The starting design is an 80-residue helical minibinder set against a PPC domain-containing protein, whose sequence here may be one domain of the full protein. All structures and binding effects below are model predictions, not experimental findings.

Target: MVTGMFSLGRTYLFRVPEGEELLTYIKNFCKKEGIETAIINGIGTLKNPKIGYFLEEKKEYKVIPLKGSYELISLIGNVSLKDGEPFVHAHVSLGNEEGIVFGGHLVEGEVFVAEIFLQELKGEKIERKPTKYGLALWEELKL

Starting design: MSSRRYSEAEIDELVRRLLRLADNLGISAEGFDRMAASEGKDPAVRGHYEAIKAVLPELDDPEVAREVFERARRIIEARQ

The binder's first helix ends against the target. Arg20 rests on target Glu21, Asp23 forms salt bridges with target Lys27 and Lys82, and Asn24 and Leu25 sit against target Val107. A loop of Gly26, Ile27 and Ser28 follows, its main chain hydrogen bonded to target Ala136, Lys82 and Gly134 respectively. The second helix reaches target Asp83, Pro130 and Lys132. In the third, His48 meets target Tyr133 and Leu135, and Val55 lies on target Lys50 and Val63. Each variant is built on, and compared with, the best design so far, called the incumbent.

The Ala29Asn substitution boosts predicted affinity for the target. Ala29, at the start of the binder's second helix, hydrogen bonds to target Asp83 through its backbone. Asparagine keeps that bond and also lays its side chain against Asp83, so the gain probably comes from a modest polar group adding contact beside the carboxylate. Asn29 is carried forward.

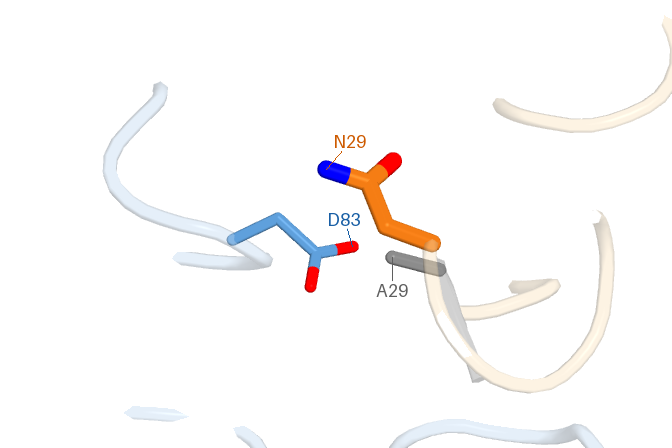
Ala29Asn beside target Asp83, with the old side chain in gray, the new one in orange and the target in blue. The close-ups each come from a single predicted structure, whose polar contacts are dashed; the text follows the consensus of the predictions, so the two can differ.

Asn24Phe in the binder greatly weakens predicted binding. Asn24, in the first helix, touches target Leu23 and Val107, bonds through its side chain to the Val107 backbone, and bonds through its own backbone to target His105. With phenylalanine the model cannot place the binder reliably. The ring cannot make the side-chain hydrogen bond and may be too large for the site.

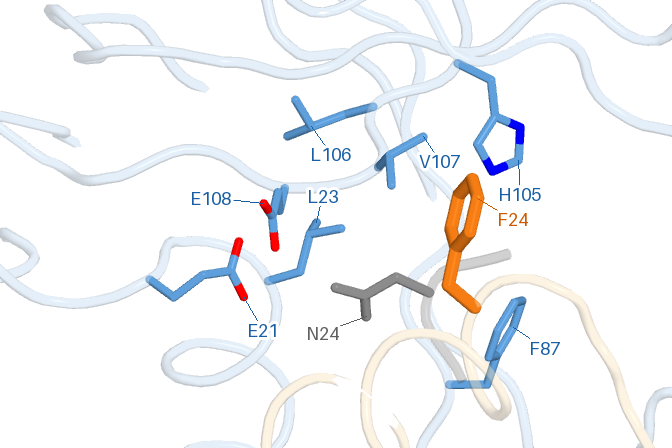
Asn24Phe with target Leu23, His105, Val107 and their neighbors.

So, the Asn24Ser and Ala51Ser variant versus the incumbent: the variant is predicted to bind tighter. Ser24 keeps both hydrogen bonds and the contact with target Val107, giving up only target Leu23. In the third helix, Ala51 only grazes target Tyr61 and Val63, whereas Ser51 bonds to the Tyr61 backbone. Binder His48 loses a contact with target Glu60. Small hydroxyls seem well suited to reaching the target's main chain, though this variant cannot divide the credit. Both serines are kept.

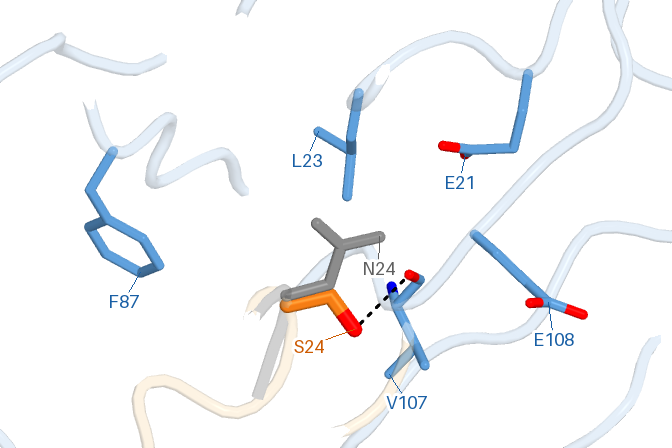
Asn24Ser with target Leu23, Phe87 and Val107 among the surrounding residues.

Predicted affinity class for Ile27Leu: essentially unaltered. This loop residue holds target Lys82 through its backbone, which either side chain allows. Leucine adds a contact with target Gly134 to no evident benefit, and Ile27 stays.

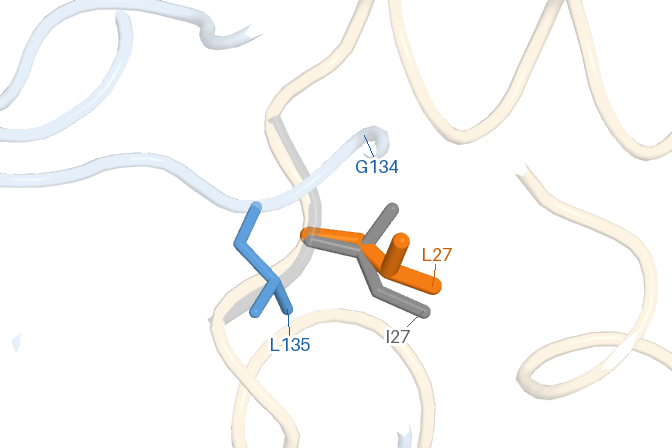
Ile27Leu near target Gly134 and Leu135.

By the model's reckoning, the Gly26Trp and Gly47Tyr variant is a far weaker binder than the incumbent. Gly26 shares a main-chain hydrogen bond with target Ala136, and Gly47, in the third helix, just brushes target Lys59 and Glu60. The variant has no dependable docked structure. A glycine lying this close to the target probably leaves no room for tryptophan, but either ring could be responsible.

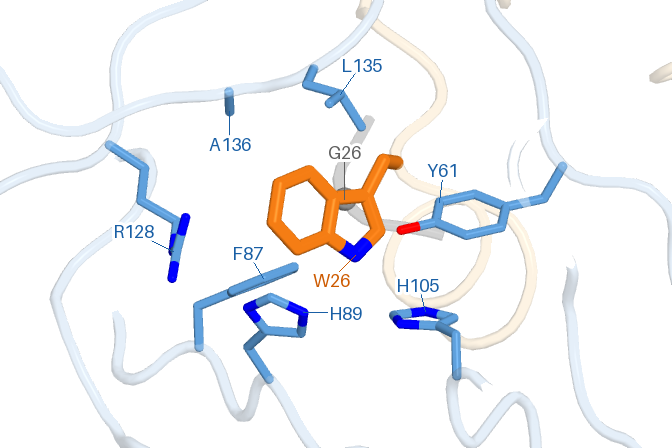
Gly26Trp with target Tyr61, His105, Leu135, Ala136 and nearby residues.

The Ser28Tyr substitution compromises predicted affinity. In the incumbent, Ser28 rests on target Pro130 and bonds to the backbone of target Gly134 through both its main chain and its hydroxyl. Tyrosine spreads over target Lys82, Asp83 and Pro130 but makes neither bond. Elsewhere, binder Gly26, Glu30 and Arg34 lose their holds on target Ala136, Pro130 and Lys132, while His48 gains a bond to the Gly134 backbone. The ring appears to displace the loop without adding enough in return.

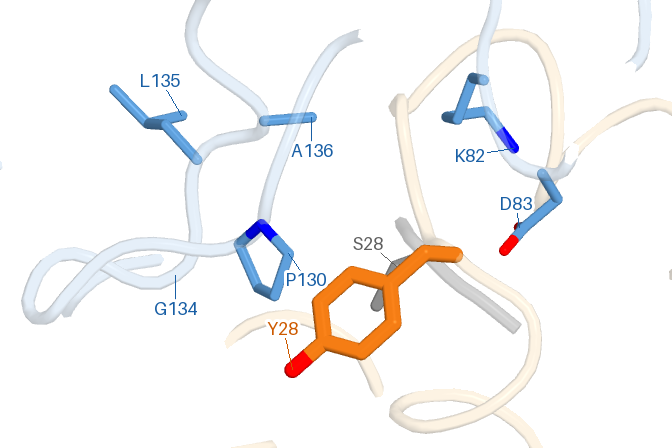
Ser28Tyr among target Lys82, Asp83, Pro130 and Gly134.

Glu30Pro in the binder sharply weakens modelled binding. Glu30 lies against target Pro130 early in the second helix, and with proline there the binder finds no convincing placement. Proline lacks an amide hydrogen and restricts the backbone, so it may distort the turn that follows the binding loop.

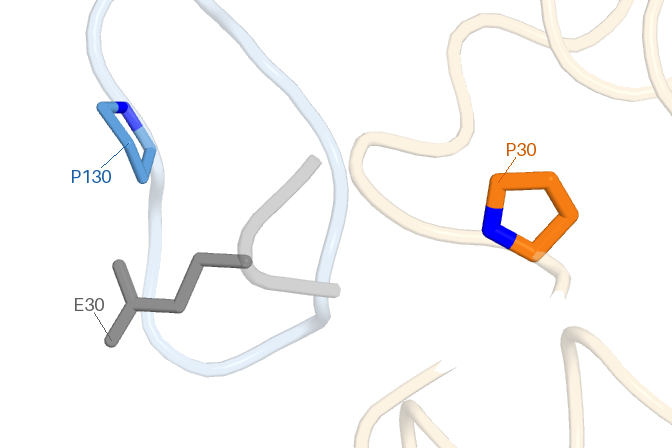
Glu30Pro beside target Pro130, with the variant laid onto the earlier design's pose.

So, the Ser24Pro variant versus the incumbent: the variant is expected to bind much more weakly. Proline touches target Leu23 and Val107 and retains the backbone bond to target His105, but it has no hydroxyl for the Val107 backbone. Binder Arg34 also loses its bond to target Lys132. Like phenylalanine, proline removes the side-chain hydrogen bond, and it probably strains the end of the helix too.

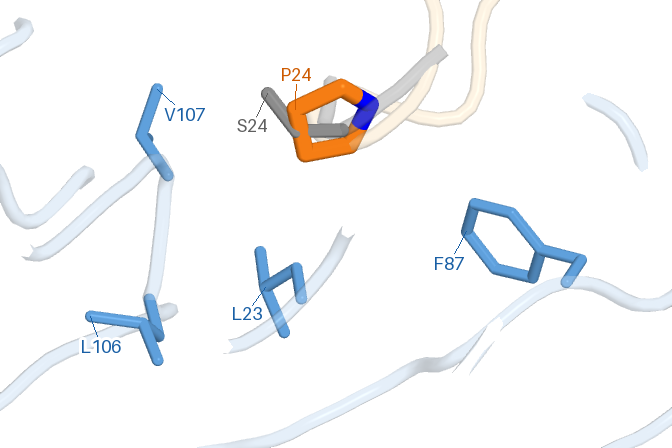
Ser24Pro with target Leu23, Phe87, Leu106 and Val107.

Predicted affinity class for Gly26Tyr with Ser28Trp: severely compromised. Two large rings replace the small loop residues that bond to target Ala136 and Gly134, and no reliable complex emerges. Crowding of the loop is a likely cause, though the two effects cannot be separated.

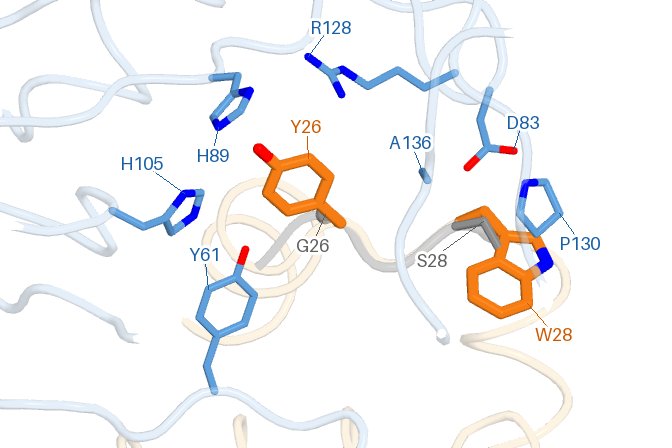
Gly26Tyr and Ser28Trp with target Tyr61, Asp83, Pro130, Ala136 and their neighbors.

By the model's reckoning, the Asn29Tyr variant is a weaker binder than the incumbent. The backbone bond to target Asp83 survives, but the side-chain contact with it disappears. Alanine lacks that contact too, which suggests that what matters here is a side chain able to settle against Asp83.

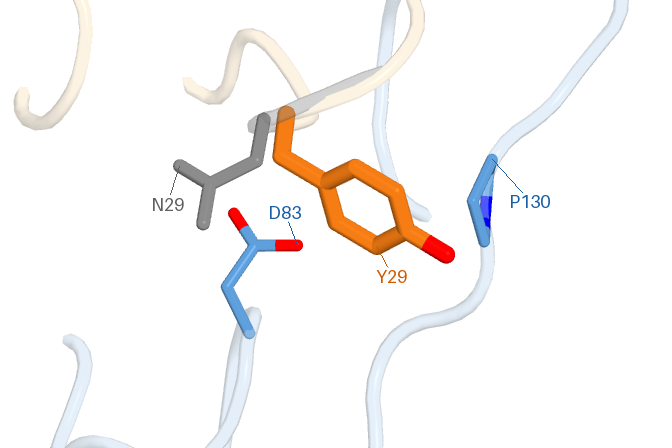
Asn29Tyr near target Asp83 and Pro130.

The Ser24Asn substitution, which restores the starting residue, lowers predicted affinity. Asparagine makes the same hydrogen bonds to target His105 and Val107 and regains target Leu23, so the contacts alone do not explain the loss. Because Ser51 is still present, this variant shows that serine is preferred at position 24 in its own right, perhaps because it fits with less strain.

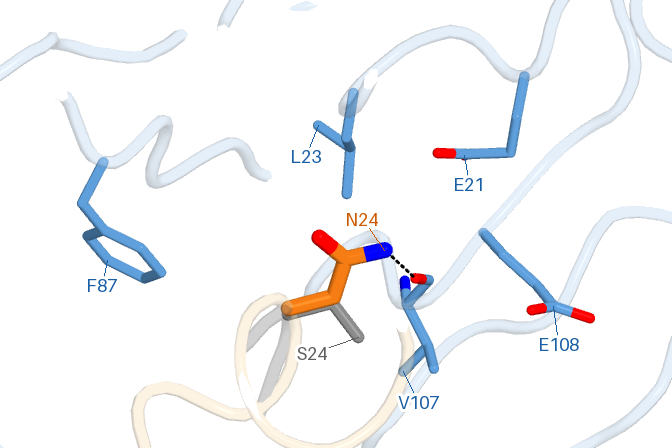
Ser24Asn with target Glu21, Leu23, Phe87, Val107 and Glu108.

Ser28Met with Arg79Tyr in the binder leaves predicted binding about as it is. Methionine gives up the bonds to target Gly134 and stretches across target Lys82, Asp83, Arg128, Lys129, Pro130 and Ala136. As with Tyr28, binder Gly26, Glu30 and Arg34 lose their holds. Position 79, in the fourth helix, only skims target Glu85 with either residue. The flexible methionine's broad packing may offset the lost bonds, although a contribution from Tyr79 cannot be excluded. Neither substitution is kept.

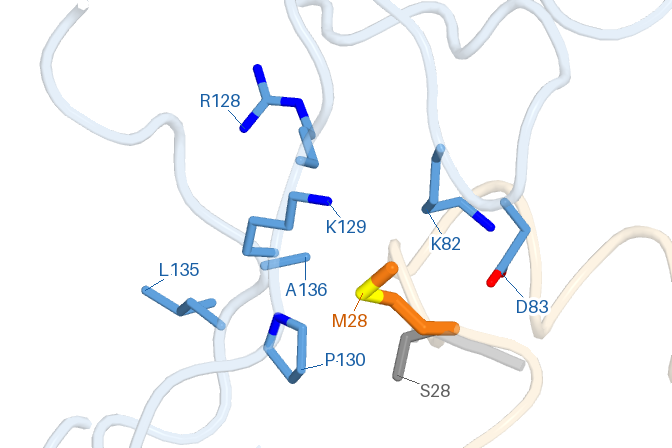
Ser28Met with target Lys82, Asp83, Arg128, Lys129, Pro130, Leu135 and Ala136.

So, the Leu25Gln and Ser51Ile variant versus the incumbent: the variant is computed to bind far more weakly. Leu25 sits against target Tyr61 and Val107, and Ser51 bonds to the Tyr61 backbone. The variant cannot be docked with any certainty. It puts a polar amide on a hydrophobic patch and a branched hydrocarbon in place of a hydrogen-bonding hydroxyl, and either could do the damage.

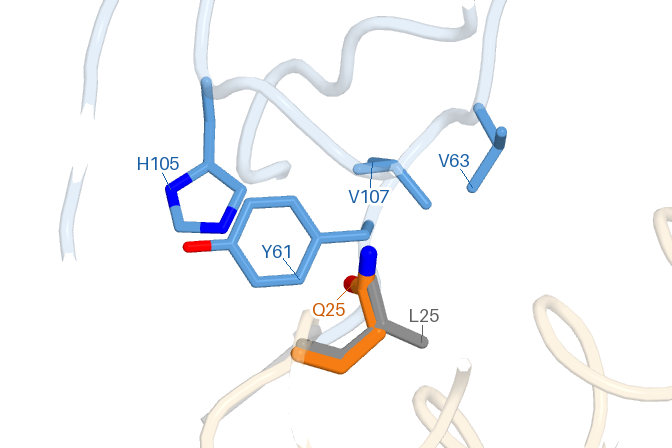
Leu25Gln with target Tyr61, Val63, His105 and Val107, the variant laid onto the earlier design's pose.

Predicted affinity class for His48Leu: improved. His48, in the third helix, bonds to the backbone of target Tyr133 and touches target Leu135. Leucine drops that bond but packs against both Gly134 and Leu135, and its main chain now bonds to that of target Lys59. A medium-sized aliphatic group seems to fit this spot better than an imidazole, perhaps letting the helix settle closer. Leu48 joins the incumbent.

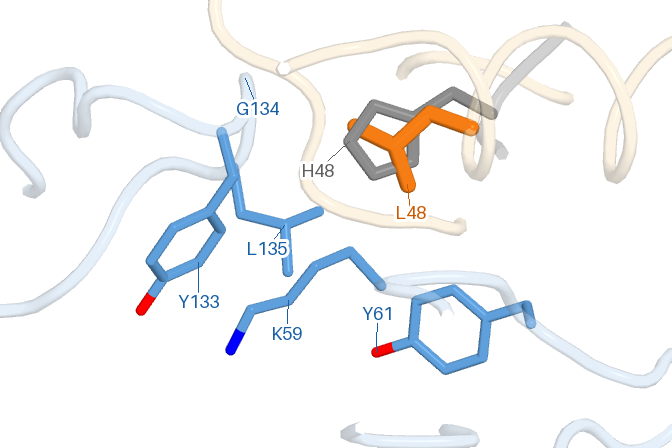
His48Leu with target Lys59, Tyr61, Tyr133, Gly134 and Leu135.

By the model's reckoning, the Ser28Asp variant binds more weakly than the incumbent. Aspartate keeps the main-chain bond to target Gly134 and touches target Lys82, Pro130 and Ala136, but loses the hydroxyl's bond and brings a negative charge close to target Asp83. Binder Leu48 also loses its bond to target Lys59. Charge repulsion and the missing bonds plausibly outweigh the added contact.

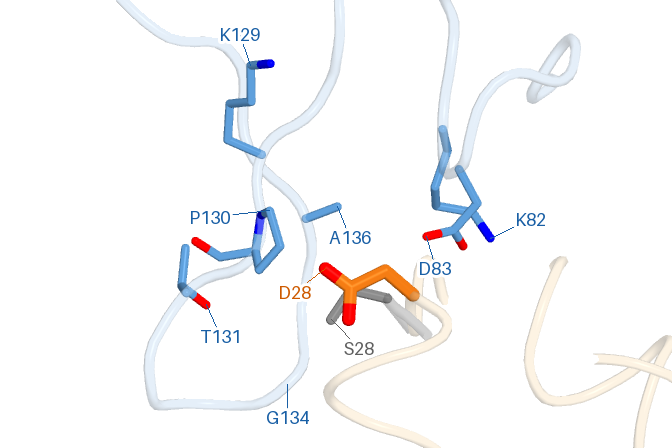
Ser28Asp with target Lys82, Asp83, Pro130, Gly134 and adjacent residues.

The Ala44Ile and Leu48Phe substitutions together badly compromise predicted affinity. Ala44, in the loop before the third helix, hardly reaches target Lys132 and Tyr133, while isoleucine packs against Tyr133. Phe48 adds target Phe54 and Tyr61 to its contacts but loses the main-chain bond to target Lys59, and binder Arg34 lets go of Lys132. The combined bulk may push the binder out of position despite the extra packing.

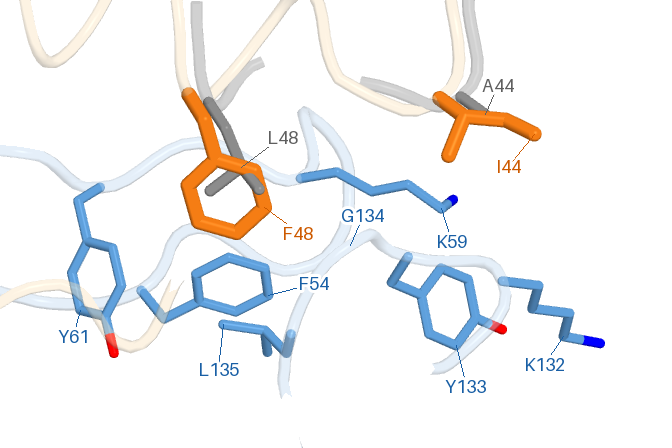
Leu48Phe and Ala44Ile with target Phe54, Lys59, Tyr61 and the stretch from Lys132 to Leu135.

Asp23Glu with Gly47Glu in the binder greatly weakens predicted binding. Glu23 preserves the salt bridges to target Lys27 and Lys82. Glu47 presses on target Lys58 and Glu60, where glycine made little contact, and sets like charges side by side. Binder Leu48 loses its bond to target Lys59, and Val55 its contact with target Lys50. These third-helix losses point toward Glu47, though neither substitution is tested alone.

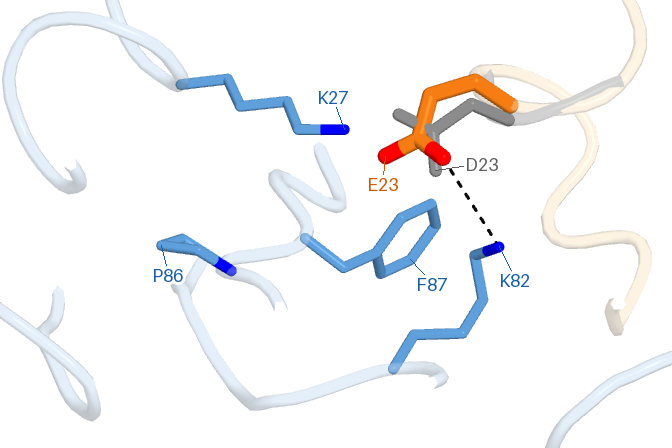
Asp23Glu with target Lys27, Lys82, Pro86 and Phe87.

So, the Asp23Phe and Ser51Asp variant versus the incumbent: the variant is predicted to bind far more weakly, and its placement is uncertain. Phenylalanine cannot replace the salt bridges to target Lys27 and Lys82. Aspartate puts a charge where Ser51 lies against target Tyr61, and a carboxylate cannot donate a hydrogen bond as the hydroxyl can. Either change might be enough.

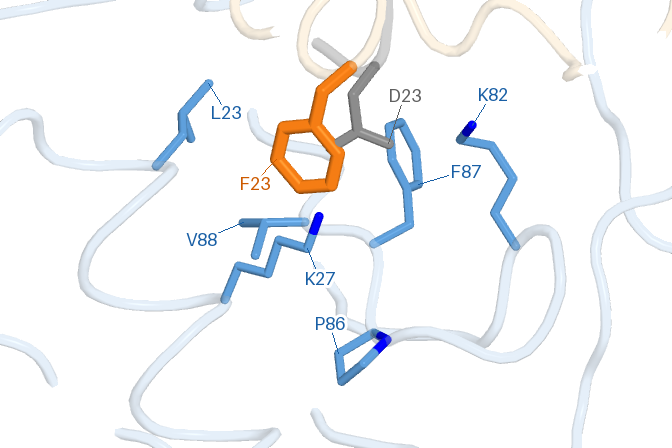
Asp23Phe with target Leu23, Lys27, Lys82, Phe87 and their neighbors.

Predicted affinity class for Ala44Asp with Glu50Arg: improved. Asp44 comes to rest on target Lys132, which alanine scarcely reaches. In the third helix, Glu50 sits just at the edge of target Glu60, whereas Arg50 packs against it and forms a salt bridge. Each substitution places an opposite charge beside a target residue, so both may help, and both are kept.

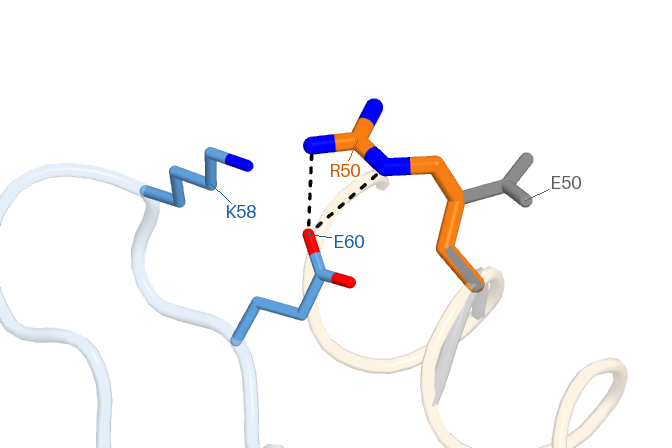
Glu50Arg with target Lys58 and Glu60.

This variant is the best design overall. It carries Asn24Ser, Ala29Asn, Ala44Asp, His48Leu, Glu50Arg and Ala51Ser, has a confidently modelled interface, and is predicted to bind far better than the starting design.

Final design: MSSRRYSEAEIDELVRRLLRLADSLGISNEGFDRMAASEGKDPDVRGLYRSIKAVLPELDDPEVAREVFERARRIIEARQ

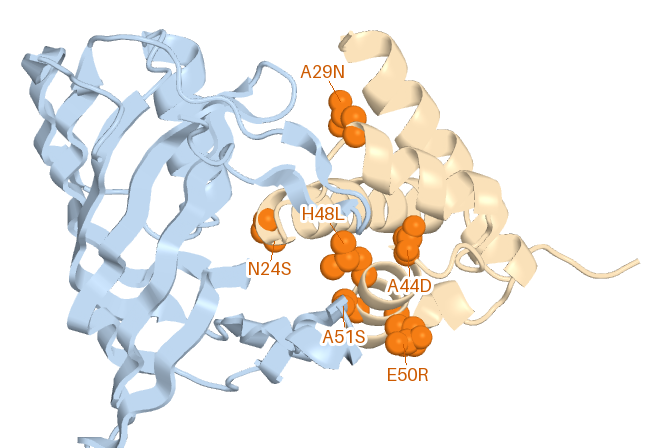
The final complex, with the target in pale blue, the binder in pale orange and the side chains that differ from the start as orange spheres.

For this target, the predictions favor a close-fitting run of binder residues from 23 to 30, rich in main-chain hydrogen bonds. They favor aspartate at 23 between target Lys27 and Lys82, serine at 24 against target Val107, and a hydrophobic leucine at 25 on target Tyr61 and Val107. Glycine at 26 and serine at 28 hold the loop against target Ala136 and Gly134, position 27 accepts isoleucine or leucine, and asparagine at 29 suits target Asp83. The support for Asp23, Leu25 and Gly26 comes only from their contacts and from paired substitutions.

In and around the binder's third helix, the predictions favor leucine at 48 on target Gly134 and Leu135 and a small hydroxyl at 51 for the target Tyr61 backbone. At the rim they favor complementary charges, with Asp44 near target Lys132 and Arg50 on target Glu60. They disfavor aromatic rings at 24, 28 and 29, proline at 24 and 30, and an acid at 28 beside target Asp83. Less certainly, they disfavor added bulk at 26, 47 and 48 and an acid facing target Glu60. Extra contact tends to pay off when the existing main-chain hydrogen bonds stay in place.